Nanobody mutations against the transposase ISLasa4c

The target is the ISL3 family transposase ISLasa4c from Lactobacillaceae.

Target sequence: MIHEIFPQALIIADRFHVVTQAYRALNLVRTQTMKQAGQGSHNARALKHYWKLLTKDSTKLDFKTYRKSRNFRNMQLCEQDIVERLLNMSSALRQAYVYYQTLLQAVQQRDPRLLESLTRSAAGMPEPIKKTNRTLRKHLQEIKNSFQTTFSNGPVEGTNNKIKAIKKTAYGFRNFENFRLRLLIELKNSYVSLNFHNHIKKAAHSIQEQAA

Starting nanobody, numbered sequentially along the chain: QVQLVETGGGLVQTGGSLRLSCKASGRTALVFAMGWFRQAPGKERDFVAKILWVLDIPTYADSVKGRFTISRDNASNMVYLLMNNLKPEDTAVYYCAADRKLRLRSNSEKYYNYWGQGTQVTVSS

The predicted pose of the binder on its target:
Amino acid sequence: MIHEIFPQALIIADRFHVVTQAYRALNLVRTQTMKQAGQGSHNARALKHYWKLLTKDSTKLDFKTYRKSRNFRNMQLCEQDIVERLLNMSSALRQAYVYYQTLLQAVQQRDPRLLESLTRSAAGMPEPIKKTNRTLRKHLQEIKNSFQTTFSNGPVEGTNNKIKAIKKTAYGFRNFENFRLRLLIELKNSYVSLNFHNHIKKAAHSIQEQAA
Amino acid sequence: QVQLVETGGGLVQTGGSLRLSCKASGRTALVFAMGWFRQAPGKERDFVAKILWVLDIPTYADSVKGRFTISRDNASNMVYLLMNNLKPEDTAVYYCAADRKLRLRSNSEKYYNYWGQGTQVTVSS
């Protein structure tokens, strides 16, 4: 019953879960790279200091503003230079970074072909990335289908604000089922009649097409 | 810091095939993507294909989809462009390029930092 009423909420939760898992996977590989470099080493300190640049959307990295970079012998470096230097420290870190950034772009641009190609590119990747890829493959068709839909605000504008608030807390959730349950509960109280009505229309249309 | 050398160009009849090769040397660990562009006389350099180096994900210009295949060989630092069913409009100088910028979406030549010297491909009637 709840799954029939909140199909859009489940699609949103699936996309958040995969992106959040990829984010955590990248950070796990970063900390593993820090440990391999040695406690207190130059590379470990740089990886610790610049962790936000590694998780930043790569299309938004600055490549024009040069600043003195204490972690790199006071060289004048832009954000893109810093990221390149971090990624050169470990092939595993570079693999995780590229996977994460490609996933982010595929979801943001609603690109089903890039997303599908990404699922086939995890061979030889660090284990945290392979785990993320298995989750992506499990939900691949639902996420791809969601790229073709447009969500309407309609008469349930208050529900849209609740969705935005839940999205803002999503990065704190480590348990996908708790996030999914919270999302369904919040939307059930505010969005039930609209989603239920739309679900019934889609089901009736699908039955009619199959009978023809 | 990255050097690119193309080979495999030449003259071929319409409907024929060629395989271009690009050898990458130097600091190739900093390369994010490699690709092919082409330039006909009097025209701008056009995107043909690229491959994300780490992920092996190819991208093609619409004009070559289904006819051209880009691939790479990590062991040899080679990138290949297999061109099938060639047409006279495919006649151009083909350039190998390497991208060290992390802007994954764009196929624009401005995001490629390293270029080969080019190899001529001529498709005759």
């Amino acid at each position: 019953m709840i799954h029939e009423i909140f199909p859009q909420a489940l699609i949103i939760a699936d996309r958040f879960h995969v992106v959040t898992q990829a984010y955590r996977a990248l950070n796990l590989v970063r900390t593993q790279t820090m440990k391999q470099a040695g406690q207190g080493s130059h590379n470990a300190r740089a990886l610790k200091h610049y962790w936000k640049l590694l998780t930043k959307d790569s299309t938004k990295l600055d490549f024009k503003t040069y600043r003195k970079s204490r972690n790199f012998r006071n060289m004048q470096l832009c954000e893109q230079d810093i990221v390149e230097r971090l990624l050169n420290m470990s092939s595993a870190l570079r693999q995780a970074y590229v996977y994460y950034q490609t996933l982010l772009q595929a979801v943001q641009q609603r690109d089903p072909r890039l997303l599908e190609s990404l699922t086939r590119s995890a061979a030889g990747m660090p284990e945290p990335i392979k785990k993320t890829n298995r989750t992506l493959r499990k939900h691949l068709q639902e996420i791809k289908n969601s790229f073709q839909t447009t969500f309407s605000n309609g008469p349930v504008e208050g529900t849209n604000n609740k969705i935005k608030a839940i999205k803002k807390t999503a990065y704190g959730f480590r348990n996908f089922e708790n996030f999914r349950l919270r999302l369904l509960i919040e939307l059930k109280n505010s969005y039930v009649s609209l989603n239920f009505h739309n679900h019934i229309k889609k089901a009736a249309h699908s039955i009619q097409e199959q009978a023809a | 810091q990255v050097q690119l050398v193309e080979t495999g160009g030449g003259l071929v009849q319409t409907g024929g095939s060629l395989r271009l090769s690009c050898k990458a040397s130097g600091r190739t660990a900093l390369v994010f993507a490699m690709g092919w562009f082409r330039q006909a006389p009097g025209k701008e350099r056009d995107f043909v294909a690229k491959i994300l180096w780490v992920l092996d994900i190819p991208t093609y210009a619409d004009s070559v989809k289904g006819r051209f295949t880009i691939s790479r060989d990590n062991a040899s630092n080679m990138v290949y462009l297999l061109m099938n069913n060639l047409k006279p409009e495919d006649t151009a100088v083909y350039y190998c390029a390497a991208d060290r910028k992390l802007r994954l979406r764009s196929n624009s030549e401005k995001y490629y930092n390293y270029w080969g010297q080019g190899t001529q491909v001529t498709v005759s009637s």

All structures and effects on binding described here are computed predictions, with nothing measured in the lab.

1. The first variant changes the nanobody's phenylalanine 32 to isoleucine. This CDR1 ring rests on the target's Val98. The result is a predicted loss against the starting design, which remains the parent. Ile32 leaves Val98 and only grazes the target's Arg94, probably because the shorter, branched side chain cannot cover the same surface.

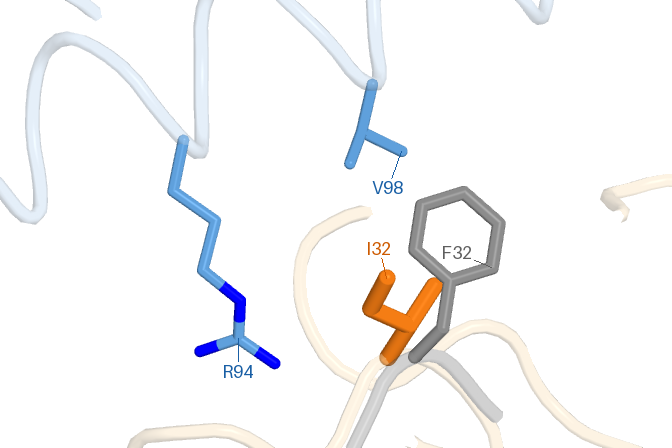
Phenylalanine 32 to isoleucine beside Arg94 and Val98, with the old side chain in gray, the new one in orange and target residues in blue. The close-ups each come from a single predicted structure, whose polar contacts are dashed; the description keeps to bonds found in a majority of the models.

2. Next is leucine 55 to isoleucine in CDR2. The leucine lies against the target's Val98, Thr102 and Ser121, with a backbone hydrogen bond to Ser121. This is a predicted loss and is dropped. Ile55 keeps those contacts and even reaches the target's Met125, but the binder's Val54 and Leu104 slip off Val98 and Gln105, respectively. Branching closer to the backbone may nudge the surrounding loops out of place.

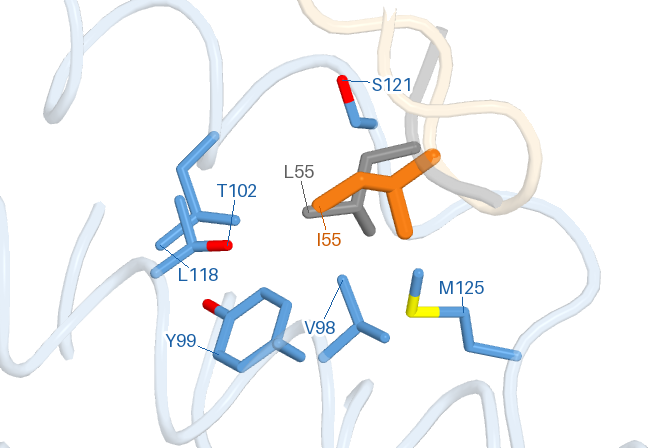
Leucine 55 to isoleucine, with the target's Val98, Thr102, Ser121 and Met125.

3. Phenylalanine 32 to glutamate replaces the ring on the target's Val98 with an acid. A large predicted loss follows, and the parent stays. No reliable binding arrangement emerges, so there are no new contacts to inspect. A charge is probably a poor substitute for nonpolar packing here, even with the target's Arg94 nearby.

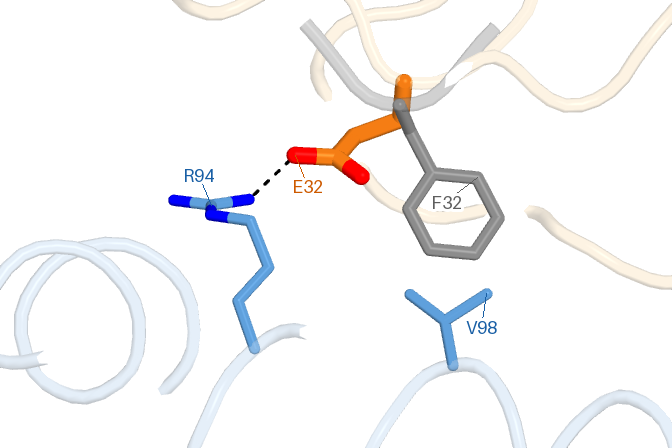
Phenylalanine 32 to glutamate, with the target's Arg94 and Val98.

4. In CDR3, arginine 103 to isoleucine alters a residue that leans on the target's Phe63. The prediction is essentially unchanged, so the mutation is not kept. Ile103 sits on the target's Thr59, while the binder's Lys101 takes over Phe63. With a neighbor able to cover that contact, the arginine looks dispensable.

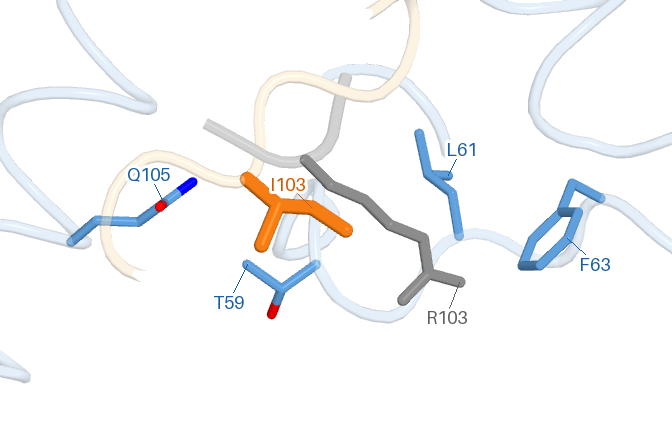
Arginine 103 to isoleucine, with the target's Thr59 and Phe63.

5. Valine 31 to glutamine tests a CDR1 residue whose backbone hydrogen-bonds to the target's Arg94. Predicted binding holds level, and the parent keeps its valine. Gln31 both touches and hydrogen-bonds to Arg94, while the binder's Arg105 loses its hydrogen bond to the target's Gln109. The new polar contact seems to add little overall.

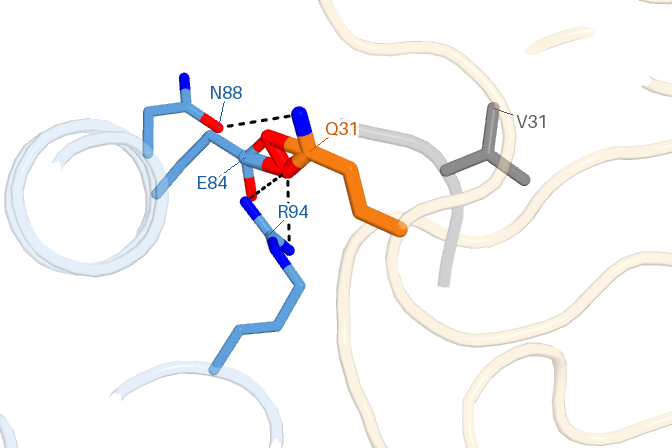
Valine 31 to glutamine, with the target's Glu84, Asn88 and Arg94.

6. This variant combines alanine 29 to tyrosine, phenylalanine 32 to tryptophan and leucine 55 to glutamine. In the parent, the Ala29 backbone bonds to the target's Arg94, Phe32 covers Val98, and Leu55 contacts Val98, Thr102 and Ser121. The combination is a large predicted loss and is discarded. Its placement on the target is uncertain. Crowding in CDR1 and a polar group in place of leucine are both plausible causes, but they cannot be separated.

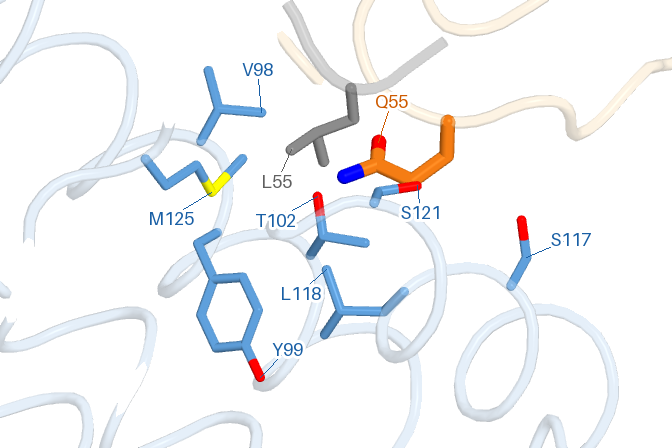
Leucine 55 to glutamine, with target residues including Val98, Thr102 and Ser121.

7. Leucine 30 to methionine changes a CDR1 side chain resting on the target's Asn88. There is no appreciable predicted change, and the parent stands. Met30 settles against the target's Val83 and Glu84 instead. Trading partners so freely suggests that this position has no tightly fitted pocket.

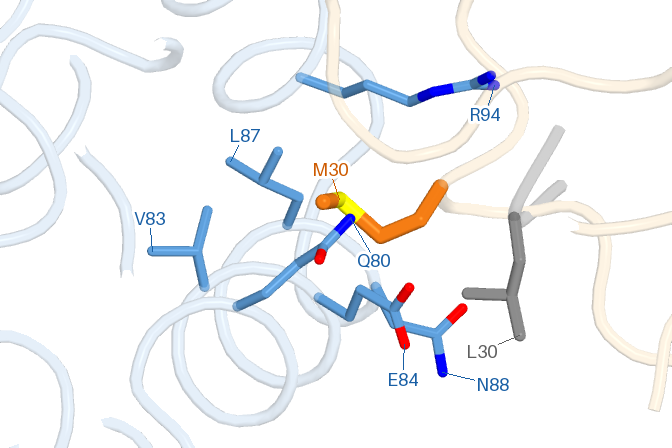
Leucine 30 to methionine, with the target's Val83, Glu84 and Asn88.

8. Arginine 105 to asparagine shortens a CDR3 residue that packs against and hydrogen-bonds to the target's Gln109, while its backbone bonds to the target's Gln105. It comes out as a predicted loss and is set aside. Asn105 makes no lasting contact with the target. It can form hydrogen bonds, but probably lacks the reach and packing surface to stay engaged.

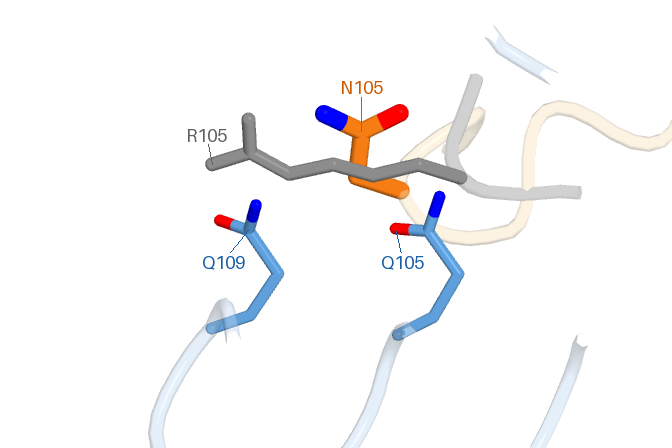
Arginine 105 to asparagine, with the target's Gln105 and Gln109.

9. Arginine 103 to aspartate reverses the charge of the residue on the target's Phe63. This gives a predicted gain and becomes the parent. Asp103 rests on the target's Thr59. Elsewhere in the binder, Lys101 gains a hydrogen bond to the Thr59 backbone, Arg100 a salt bridge to Asp81, and Phe32 a contact with Tyr97, although Arg105 loses its hydrogen bond to Gln109. Isoleucine also removed the positive charge and touched Thr59 without helping, so the acid itself probably matters. It may ease repulsion within this very basic loop and let its neighbors sit better.

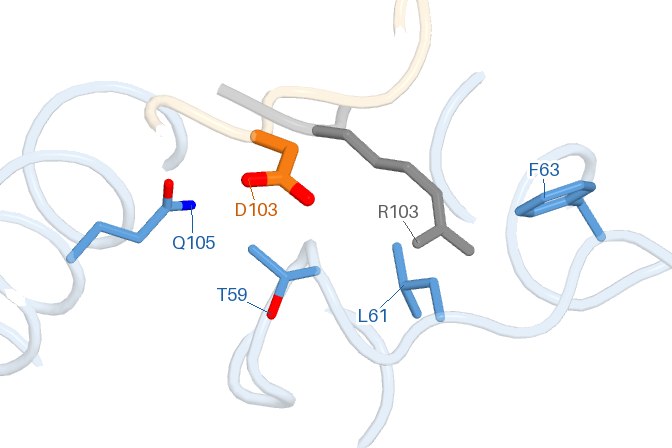
Arginine 103 to aspartate, with the target's Thr59 and Phe63.

10. Valine 54 to aspartate puts an acid in CDR2, where the valine touches the target's Arg94, Gln95 and Val98. The outcome is a large predicted gain, and this variant, still carrying Asp103, is the new parent. Asp54 forms a salt bridge with Arg94 while staying against Val98, and the binder's Phe32 now also packs on Arg94. The likely explanation is that a similarly sized side chain keeps part of the packing and supplies a well-placed countercharge.

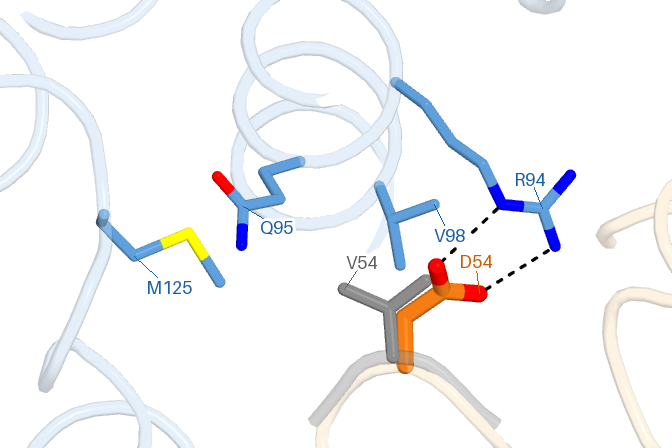
Valine 54 to aspartate, with the target's Arg94, Gln95 and Val98.

11. Valine 31 to isoleucine enlarges a residue that meets the target's Arg94 through its backbone. The predicted effect is neutral, so valine stays. Ile31 makes the same backbone hydrogen bond and nothing more. Together with the glutamine result, this suggests that side-chain identity matters little here.

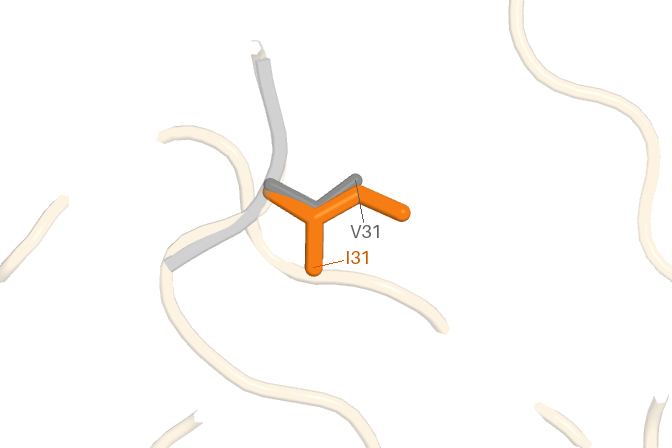
Valine 31 to isoleucine, with no target residue close enough to be drawn.

12. Leucine 104 to aspartate changes a CDR3 residue that, in the current parent, lies against the target's Thr102, Gln105 and Leu114 and bonds to Gln105 through its backbone. A large predicted loss leaves the parent in place. Asp104 gives up those contacts and ends up near the target's Asp111. Lost hydrophobic packing and repulsion between the acids probably both contribute, just one position away from where aspartate was favored.

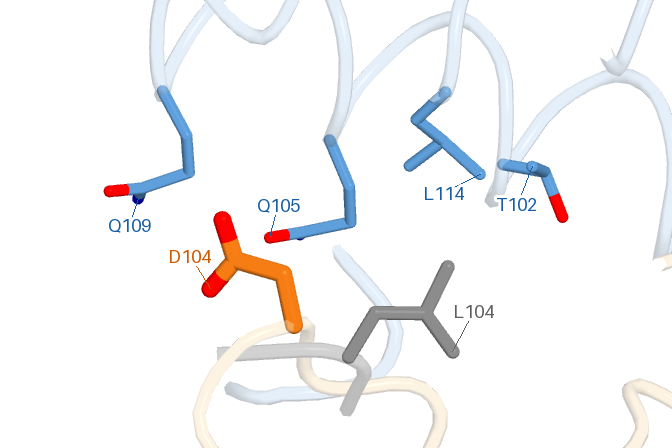
Leucine 104 to aspartate, with the target's Thr102, Gln105 and Leu114.

13. Leucine 30 to serine, lysine 101 to arginine and arginine 105 to histidine come together. In the parent, Leu30 now touches the target's Glu84, Lys101 contacts Phe63 and Thr59 and bonds to the latter's backbone, and Arg105 rests on Thr59 and Gln109. The set yields a predicted gain, and all three are carried forward. Ser30 only brushes Glu84, Arg101 keeps the hydrogen bond and the Phe63 contact, and His105 packs against the target's Gln105 and Gln109 while hydrogen-bonding to Asp111. That new bond could contribute, but no mutation is tested alone, so the gain belongs to the group.

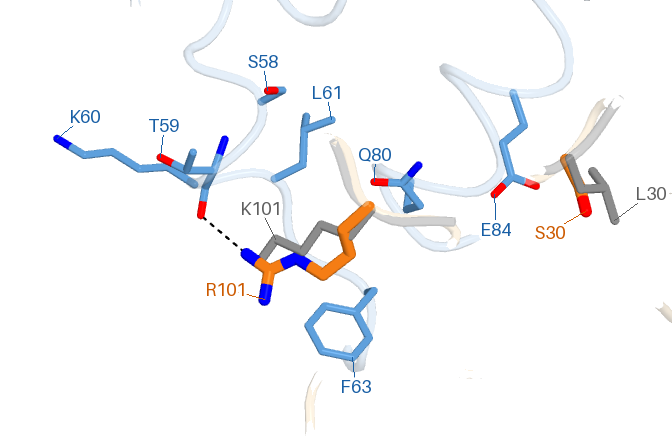
Lysine 101 to arginine and leucine 30 to serine, with the target's Thr59, Phe63 and Glu84.

14. This CDR3 variant has arginine 101 to glutamine, leucine 102 to glutamate and leucine 104 to methionine. Arg101 engages the target's Thr59 and Phe63, and Leu104 covers Thr102 and Leu114. Leu102 nestles against the target's Tyr97, Val98 and Gln101, with backbone bonds to Ser58 and Gln105. The predicted loss is large, and none of the mutations is kept. No dependable complex is modelled. Putting glutamate into the largely nonpolar site of Leu102 is a reasonable suspect, though the other changes may share the blame.

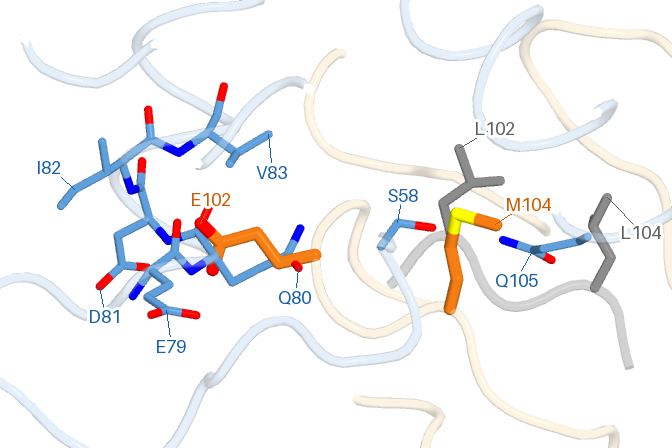
Leucine 102 to glutamate and leucine 104 to methionine, laid onto the parent's pose, with target residues including Ser58, Asp81 and Gln105.

15. Here the mutations are arginine 100 to glutamine, arginine 101 to proline and histidine 105 to tyrosine. Arg100 forms salt bridges with the target's Asp81 and Glu84, Arg101 holds Thr59 and Phe63, and His105 contacts Gln105, Gln109 and Asp111. Together they produce a large predicted loss, so the parent is retained. Gln100 keeps only a backbone bond to the target's Gln80, and Pro101 hardly reaches the target. Tyr105 preserves the Asp111 hydrogen bond and extends to Leu114. Losses at the binder's positions 100 and 101 probably outweigh any extra packing, but the individual effects are unknown.

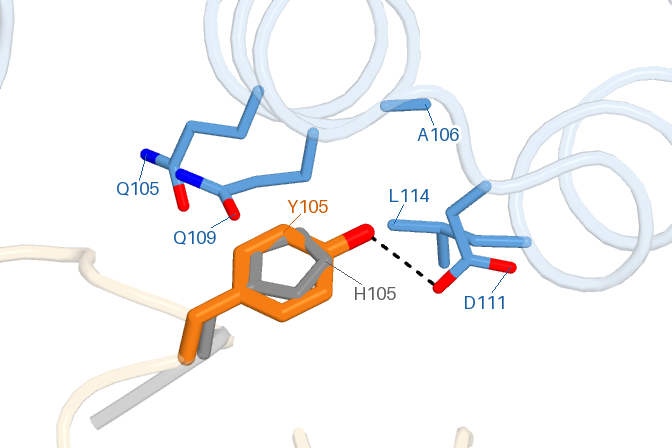
Histidine 105 to tyrosine, with the target's Gln105, Gln109, Asp111 and Leu114.

16. Leucine 104 to valine trims the side chain lying on the target's Thr102 and Leu114. Predicted binding is about the same, and leucine is kept. Val104 lets go of Thr102 but retains Leu114 and the backbone bond to the target's Gln105. Compared with aspartate, this suggests that staying nonpolar matters more than matching leucine's length.

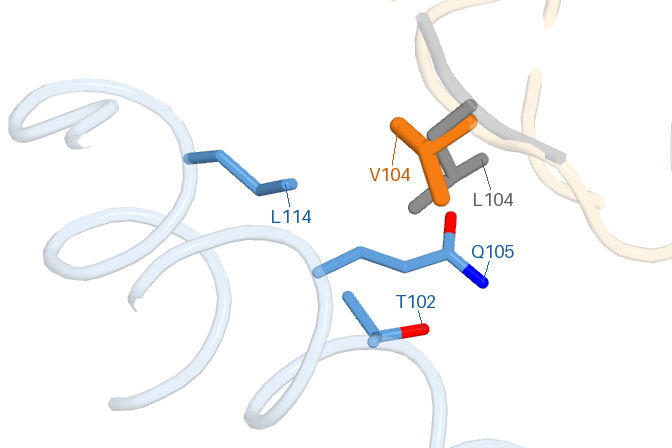
Leucine 104 to valine, with the target's Thr102, Gln105 and Leu114.

17. This variant makes aspartate 54 to threonine, leucine 102 to tyrosine and leucine 104 to tryptophan. Asp54 pairs with the target's Arg94, Leu102 sits on Tyr97, Val98 and Gln101, and Leu104 on Thr102 and Leu114. It registers a predicted loss and is not adopted. Thr54 only skims Arg94 and Val98. Tyr102 hydrogen-bonds to the target's Thr102 but leaves Tyr97 and Val98, and Trp104 stays on Leu114. The binder's Arg100 also loses its salt bridge to Glu84. Weaker charge pairing would fit the outcome, although the bulky rings may contribute too.

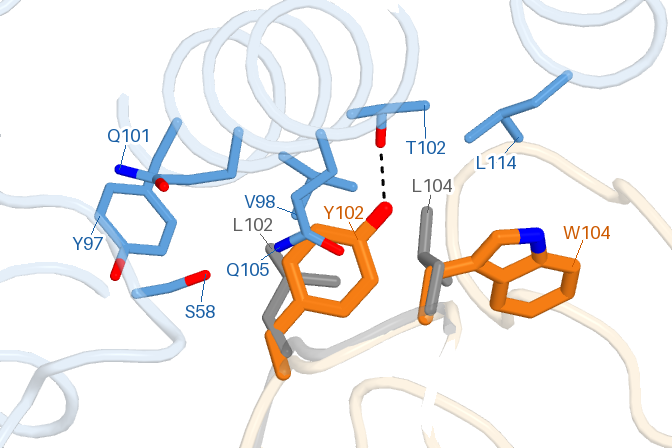
Leucine 102 to tyrosine and leucine 104 to tryptophan, with the target's Tyr97, Val98, Thr102 and Leu114.

The best design overall is variant 13, a large predicted gain over the start with a confidently modelled interface. It carries Ser30, Asp54, Arg101, Asp103 and His105.

Final sequence: QVQLVETGGGLVQTGGSLRLSCKASGRTASVFAMGWFRQAPGKERDFVAKILWDLDIPTYADSVKGRFTISRDNASNMVYLLMNNLKPEDTAVYYCAADRRLDLHSNSEKYYNYWGQGTQVTVSS

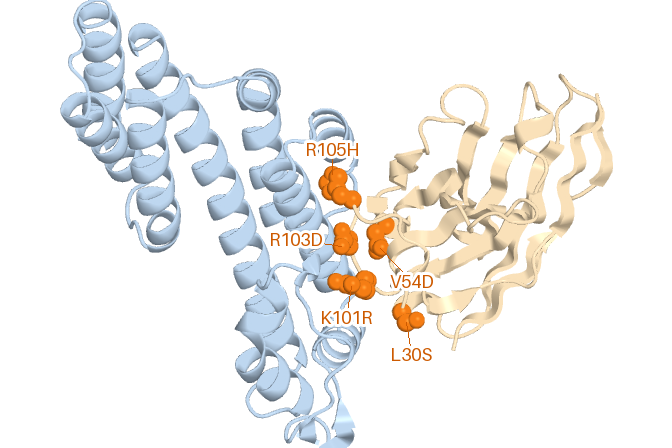
The whole final complex, with the target in pale blue, the nanobody in pale orange and the side chains that differ from the start as orange spheres.

For this mostly helical site, the predictions favor nonpolar packing flanked by matched charges. The binder's Phe32, Leu55 and Leu102 gather around the target's Val98, and a nonpolar residue at binder position 104, leucine or valine, covers Leu114. The clearest single improvement is Asp54 opposite the target's Arg94. Aspartate is also favored at binder position 103, apparently through its neighbors.

With support only from combined mutations, the predictions favor keeping the binder's Arg100 against Asp81 and Glu84, a long basic residue at 101 beside Thr59 and Phe63, and histidine at 105 reaching Gln109 and Asp111. Binder positions 30 and 31 appear tolerant. The changes to avoid are acids at binder positions 32 and 104, isoleucine at 32 or 55, and asparagine at 105. An added charge is predicted to help where it finds a partner or suits its loop, and to hurt where it displaces hydrophobic packing.